Fitting a nanobody to a Hymenobacter carrier domain

A surface that mixes greasy side chains with polar groups poses two problems at once. A binder has to cover the hydrophobic parts closely, and it has to replace the hydrogen bonds that polar atoms lose when water is pushed away. The largely helical site considered here, on a carrier domain-containing protein from Hymenobacter, presented such a mixture to a nanobody. All the structures and binding effects described below were predicted by computation, and none was measured.

The target sequence: MLPIQQQVYSYLPIRSTFTTKLASSSRFSEDLGMDQTDFFELVIRLENLYHVRIPDIELEQVRTADQLISCLNDQVVGQRWGCSLLMA

The starting nanobody: QVQLVESGGGLVQAGGSLRLSCAASGLTGLTLFMGWFRQAPGKEREFVAAIGYGGNTDYADSVKGRFTISRDNSKNTQYLQMNSLKPEDTAVYYCAAVELLEGPGLVTYLYWGQGTQVTVSS

Here is the predicted structure of the unmutated complex.
Amino acid sequence: MLPIQQQVYSYLPIRSTFTTKLASSSRFSEDLGMDQTDFFELVIRLENLYHVRIPDIELEQVRTADQLISCLNDQVVGQRWGCSLLMA
Amino acid sequence: QVQLVESGGGLVQAGGSLRLSCAASGLTGLTLFMGWFRQAPGKEREFVAAIGYGGNTDYADSVKGRFTISRDNSKNTQYLQMNSLKPEDTAVYYCAAVELLEGPGLVTYLYWGQGTQVTVSS
């Protein structure tokens, strides 16, 4: 399985990545041209892959790839909390 | 040094088929997307097809149902099977790849091949 950050990028709209140099600070709407439907489809794919749910209130704050990666990391770490107490 | 090497272009009669290949070398990060663009004389370069690391595909409407893109991640190579070719498909076809570099910022880079001529005669 790809690392979370690579996995998020792998689900981005293909055509936009050929026309725009991207960074984790790139904005889904303004830089990638994603509408709300595109964004929620991206999120649903990631939630299903990792068996997590990102609360809607947190998703309302997400504008960029790094923000989505951070939300996913928080949910995935929380899901695995009972397996290990070691922190990064 | 990053290189994209196309092969398989040529002259074909309308209704015929060609298979393009593009091998990528020198990439250090994930080859996130691979794809093809084309440019006919006097026209802007246009998107043809692309495929993601996981196999998800996208096609221009003008080629849907006739062209099929695939990739072999172990060889870092993509293929475009072009069937039912039309004179309108005549163009220079450019291989493209998007690299995702690991590290701070998670920056993408876009690379282009030199292009291969596809000519479809009526």

Residues are numbered sequentially along each chain, without an antibody numbering scheme, and CDR1, CDR2 and CDR3 are the nanobody's binding loops. Each variant was made from, and compared with, the best design so far, called the parent.

The first variant put tyrosine in place of Phe33, a CDR1 residue that lay against the target's Ser10, Ile14, Thr17 and Phe18. Once tyrosine was introduced, the nanobody became a far weaker predicted binder. Tyr33 hydrogen-bonded to the target backbone at Tyr9 and Leu12 but lost Ser10, and two CDR3 residues lost some packing. The added hydroxyl may have cost more to bury and accommodate than its bonds repaid.

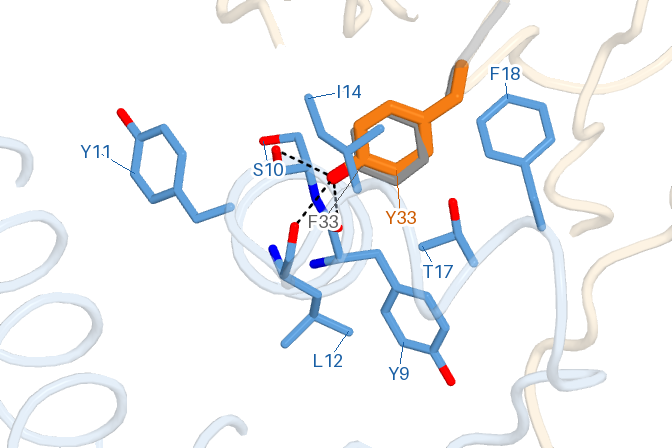
Tyrosine in place of Phe33 near target Tyr9, Leu12, Ile14 and Phe18, with the old side chain gray, the new one orange and target residues blue. Dashes in these pictures mark polar contacts in a single prediction; some don't hold up in repeat predictions, and the text doesn't count them.

Next came phenylalanine in place of Leu30, which touched the target's Leu2 and Gln6 from CDR1. For this variant, the computed strength of binding grew. The ring kept both partners, perhaps covering them more fully, and the binder's Glu102 gained a hydrogen bond to target Gln5. Phe30 was carried forward.

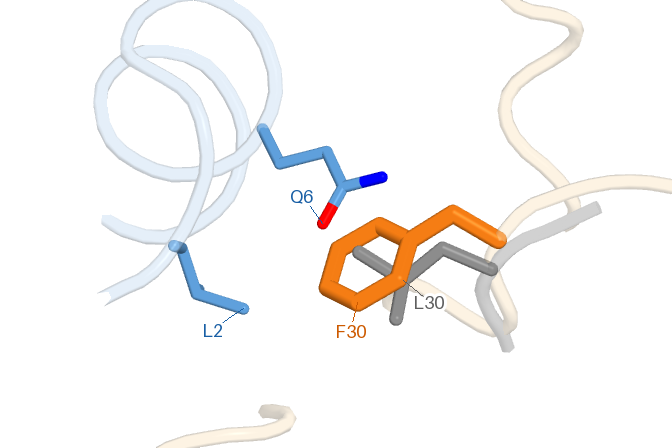
Phenylalanine in place of Leu30, beside target Leu2 and Gln6.

In CDR3, serine went in place of Glu102, which made that bond to Gln5 and rested against target Gln6. Under this mutation, predicted affinity went down. Serine found no lasting contact, probably because it was too short to reach the glutamines that glutamate engaged in this parent.

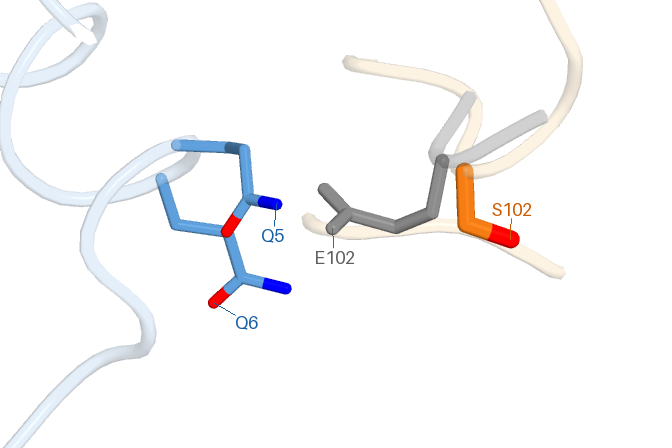
Serine in place of Glu102, with target Gln5 and Gln6.

Proline was then tried in place of Val98, a CDR3 residue in contact with target Thr17 and Phe18. Next to the parent, this variant was predicted to bind far worse. Its complex could not be modelled reliably, so there were no new contacts to interpret. Proline restricts the backbone and removes an amide hydrogen, which might have disturbed the base of the loop.

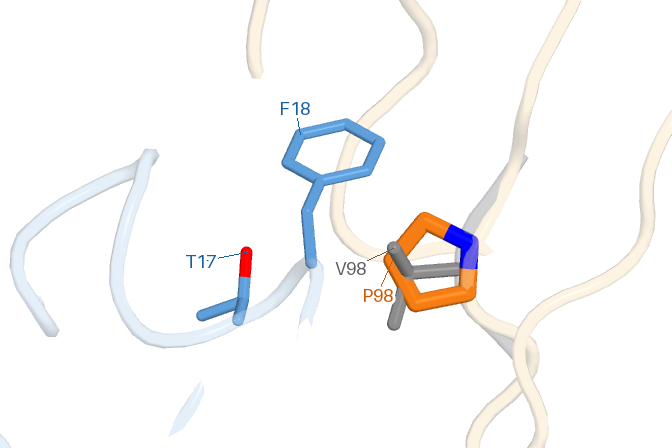
Proline in place of Val98, with target Thr17 and Phe18.

In CDR2, tyrosine went in place of Thr57, which only grazed target Ile14. The prediction was a binder likely tighter than the parent. Tyrosine also just brushed Ile14, so its own contacts did not explain the gain. The effect may have been indirect: the binder's Asn56 acquired a hydrogen bond to the backbone of target Ser10, although Glu102 lost its bond to target Gln5. Tyr57 joined Phe30 in the parent.

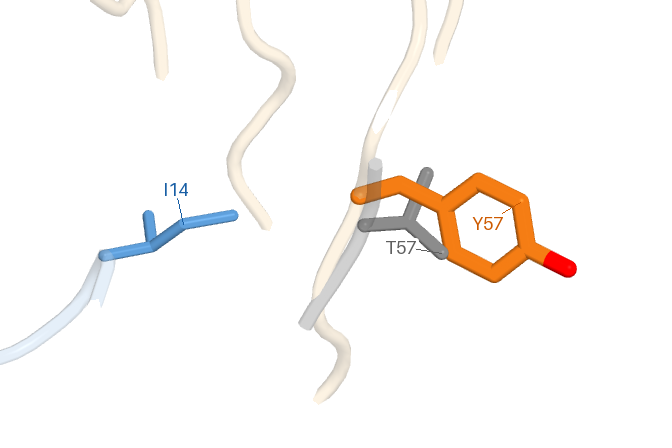
Tyrosine in place of Thr57, near target Ile14.

The next variant combined isoleucine in place of Gly35 in CDR1 with tyrosine in place of Val98. The glycine had scarcely reached target Phe18, while the valine lay against Thr17 and Phe18. The modelled interaction lost a great deal of strength against the parent. Both new side chains met Phe18, and Tyr98 also touched target Leu22 and bonded to its backbone. Other packing appeared too, but the binder's Ala50 lost Phe18, and its Phe33 and Asn56 lost target Ser10. The added bulk plausibly upset the fit, though neither mutation could be blamed alone.

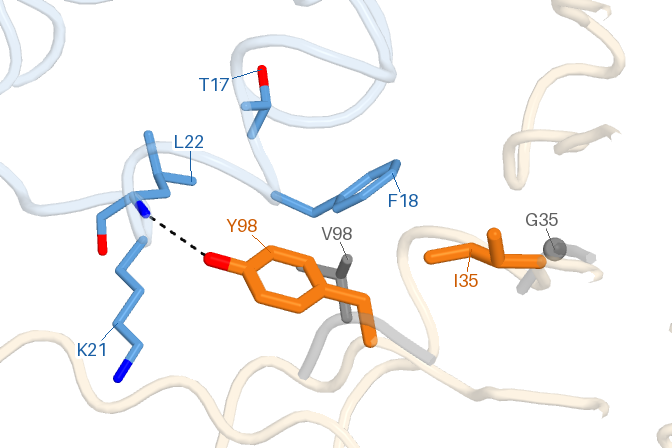
Isoleucine in place of Gly35 and tyrosine in place of Val98, with target Thr17, Phe18 and Leu22.

Another pair put asparagine in place of Tyr59 in CDR2 and valine in place of Leu106 in CDR3. Tyr59 bonded through its backbone to target Arg15, while Leu106 touched target Gln5, Tyr9 and Ser24 and made a backbone hydrogen bond to Tyr9. Once both were introduced, the nanobody became a weaker binder in the prediction. Asn59 kept the Arg15 bond. Val106 lost the Tyr9 bond and took over the Ser24 hydrogen bonds from the binder's Gly105. That suggested an unfavorable shift in CDR3, although a cost at position 59 could not be excluded.

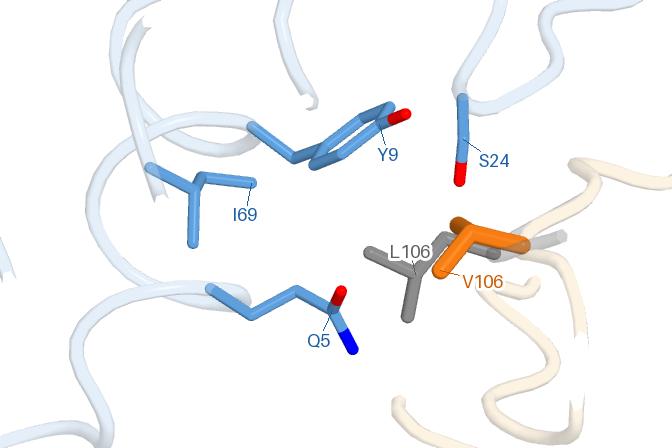
Valine in place of Leu106, with target Gln5, Tyr9 and Ser24.

Serine in place of Glu102 then returned, alongside tryptophan in place of Leu106. In this parent the glutamate touched and hydrogen-bonded to target Gln6, and the leucine still lay against Gln5, Tyr9 and Ser24. For this variant, the predicted strength of binding persisted, and the parent was retained. Ser102 again had no stable partner, while Trp106 kept Gln5 and Tyr9, including the backbone bond. Either tryptophan offset the loss of glutamate, or glutamate mattered less without its Gln5 bond.

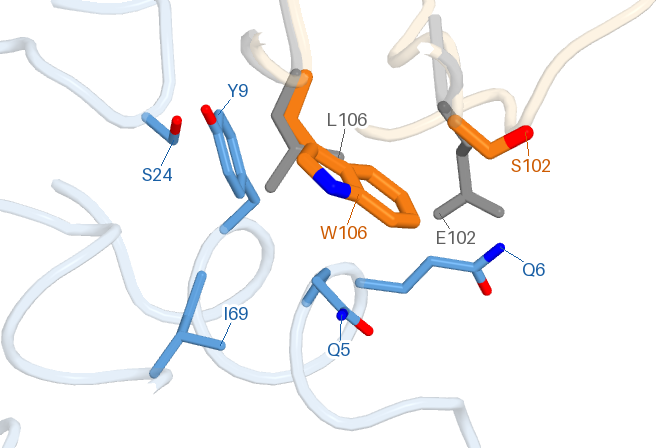
Serine in place of Glu102 and tryptophan in place of Leu106, with target Gln5, Gln6, Tyr9 and Ser24.

Arginine in place of Asn56 came together with proline in place of Glu102. The old residues had bonded to the target's Ser10 backbone and to Gln6, respectively. Under these mutations, computed affinity held about steady, and neither was kept. Arg56 bonded to the target backbone at Ser10 and Leu12 and lay along Tyr11 and Ile14, though near the like charge of target Arg45. Pro102 made no lasting contact, so a gain in one loop may have cancelled a loss in the other.

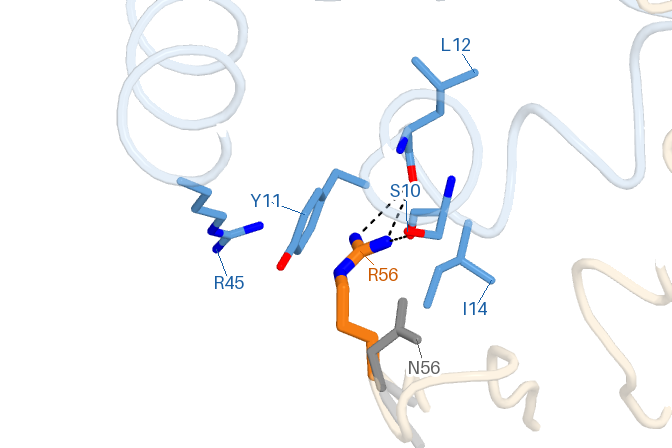
Arginine in place of Asn56, with target Ser10, Tyr11, Leu12, Ile14 and Arg45.

Methionine was next tried in place of Leu100, which sat against target Gln6 and Tyr9 from CDR3. Compared with the parent, it was predicted to bind about equally well. Methionine kept both contacts and also reached target Gln5, suggesting that either hydrophobic chain covered this patch adequately. The leucine stayed.

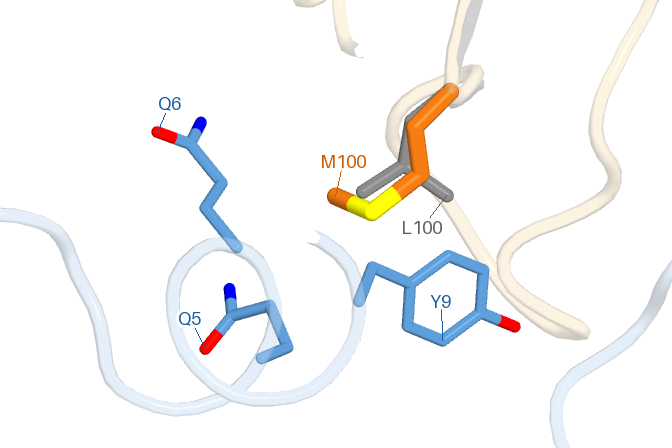
Methionine in place of Leu100, with target Gln5, Gln6 and Tyr9.

Back in CDR2, asparagine in place of Gly54 was paired with arginine in place of Asn56. The glycine had no consistent partner, and Asn56 held its bond to the backbone of target Ser10. This binder was computed as likely tighter than the parent. Asn54 only skimmed target Ser10 and Tyr11, while Arg56 again bonded to the Ser10 and Leu12 backbone and covered Tyr11 and Ile14, close to Arg45. The binder's Glu102, present this time, regained its bond to target Gln5. Arginine's long chain and hydrogen-bond donors seemed suited to this stretch, but neither mutation was tested alone. Both were carried forward.

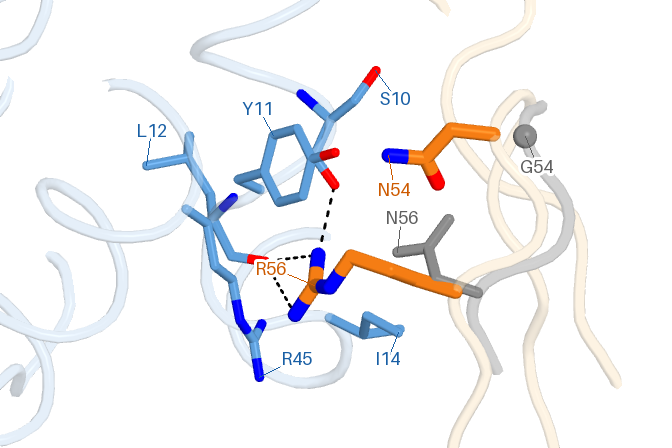
Asparagine in place of Gly54 and arginine in place of Asn56, with target Ser10, Tyr11, Leu12, Ile14 and Arg45.

Arginine also went in place of Gly105, whose backbone tied CDR3 to target Ser24 through hydrogen bonds. The predicted interaction lost strength against the parent. Arg105 bonded to target Ser25 instead, and the binder's Leu106 traded its backbone bond to target Tyr9 for one to Ser24. Glycine's flexibility probably allowed a loop shape that arginine could not hold.

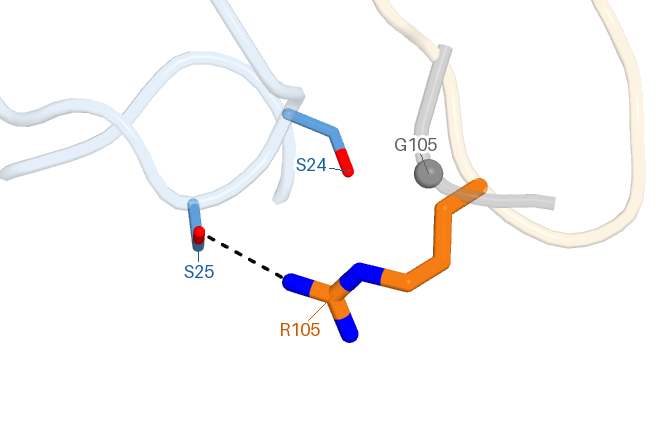
Arginine in place of Gly105, with target Ser24 and Ser25.

Further along CDR3, threonine went in place of Leu110, which leaned on target Phe18. Once it was introduced, the modelled binder became neither appreciably tighter nor weaker, and the parent stood. Thr110 still touched Phe18 and added hydrogen bonds to the target backbone at Thr17 and Phe18, which may just have balanced the loss of hydrophobic surface.

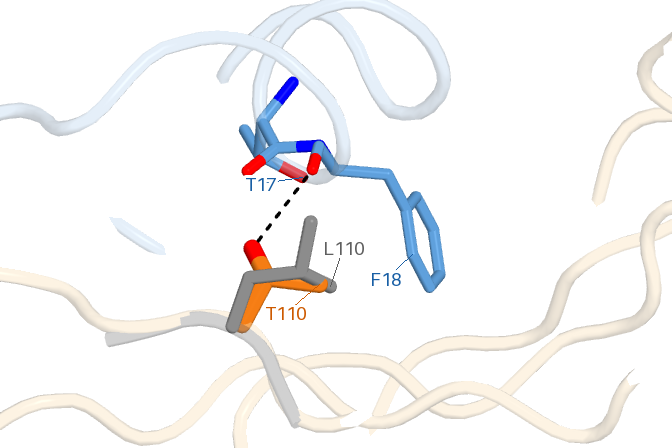
Threonine in place of Leu110, with target Thr17 and Phe18.

Glycine was then put in place of Phe33, whose ring still spanned target Ser10, Ile14, Thr17 and Phe18. For this variant, the expected strength of binding shrank. Gly33 hardly reached Ile14 and Phe18, and the binder's Arg56 also lost Ile14. New hydrogen bonds from Asn54 and Arg56 to the target backbone apparently could not make up for the missing ring.

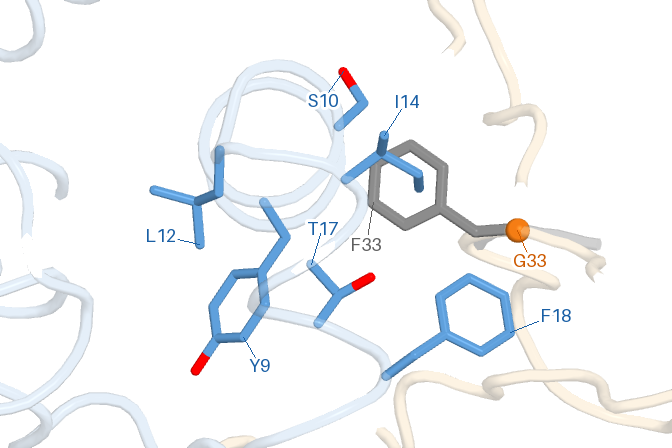
Glycine in place of Phe33, with target Ser10, Ile14, Thr17 and Phe18.

Another CDR1 variant had phenylalanine in place of Leu32, which touched target Tyr9 and Ser10, and lysine in place of Phe33, with its patch around Ile14 and Phe18. Under this pair, predicted affinity went down sharply. Phe32 kept only Tyr9. Lys33 touched Ile14 and Phe18 and hydrogen-bonded to target Thr17, while CDR3 lost contacts. Burying a charge among hydrophobic groups was a likely cost, although Phe32 may have contributed.

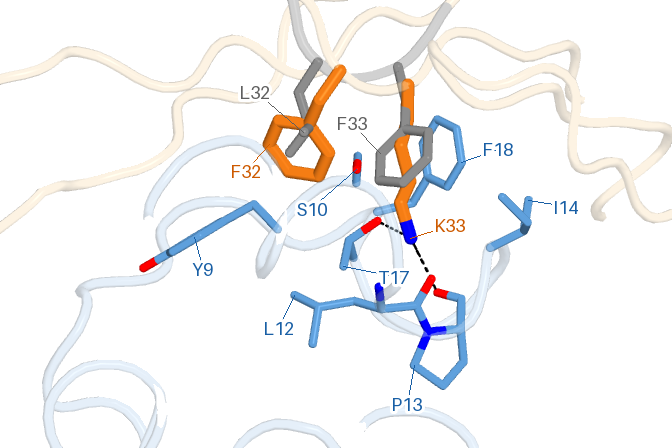
Phenylalanine in place of Leu32 and lysine in place of Phe33, with target Tyr9, Ser10, Ile14, Thr17 and Phe18.

Asparagine was tried in place of Leu110, which still rested on target Phe18. Next to the parent, this variant bound about equally well in the model, and it was not adopted. Asn110 kept the Phe18 contact and bonded to that residue's backbone. As with threonine, a polar bond seemed able to stand in for some hydrophobic contact.

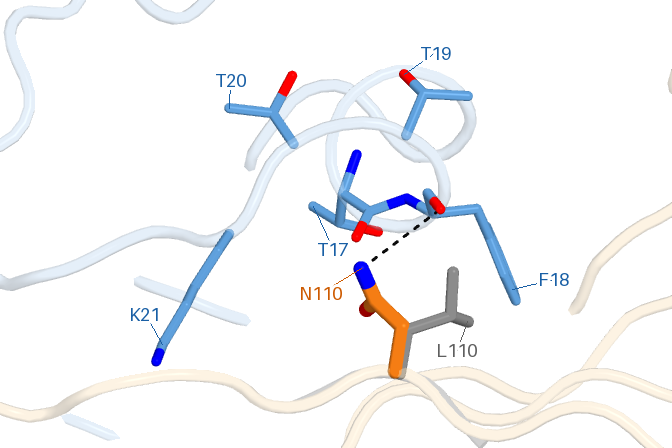
Asparagine in place of Leu110, with target Thr17 through Lys21.

The best design overall carried Phe30, Asn54, Arg56 and Tyr57. It was predicted to bind far better than the starting nanobody, and its interface was modelled with confidence.

Its sequence: QVQLVESGGGLVQAGGSLRLSCAASGLTGFTLFMGWFRQAPGKEREFVAAIGYNGRYDYADSVKGRFTISRDNSKNTQYLQMNSLKPEDTAVYYCAAVELLEGPGLVTYLYWGQGTQVTVSS

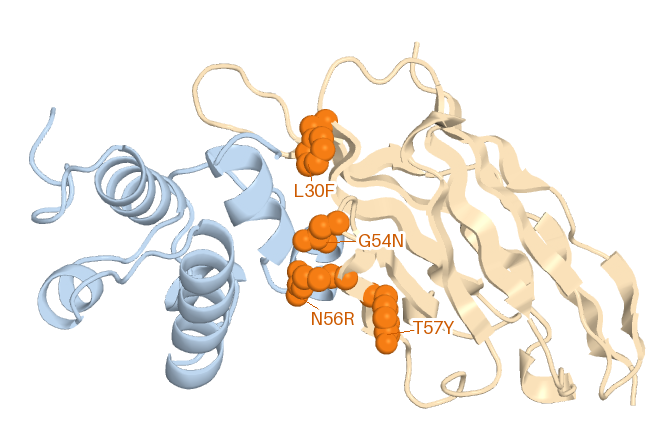
The whole final complex, with the target pale blue, the binder pale orange and side chains that differ from the start as orange spheres.

The predictions favored a closely fitted hydrophobic center around the target's Ile14, Thr17 and Phe18. Phenylalanine suited binder position 33 better than tyrosine or glycine, and valine at 98 and glycine at 35 outlasted the replacements tried. Around that center, they favored an aromatic ring at 30 against target Leu2 and Gln6, tyrosine at 57, and asparagine at 54 together with arginine at 56 along the target backbone. In CDR3, they favored glutamate at 102 within reach of the target's glutamines, glycine at 105 against target Ser24, and a large hydrophobic residue at 106 that kept its backbone bond to target Tyr9. The binder's Asp58 salt bridge to target Arg15 and its Thr108 bonds to target Leu22 were also part of the interface, but neither residue was varied.

Binder position 100 tolerated methionine, and 110 accepted small polar side chains, both without predicted gain. The changes to avoid, on this evidence, were a hydroxyl, a cavity or probably a charge at 33, proline at 98, combined bulk at 35 and 98, and mutations that rearranged the backbone bonds of CDR3. New hydrogen bonds did not rescue predicted binding in variants that disturbed those close fits.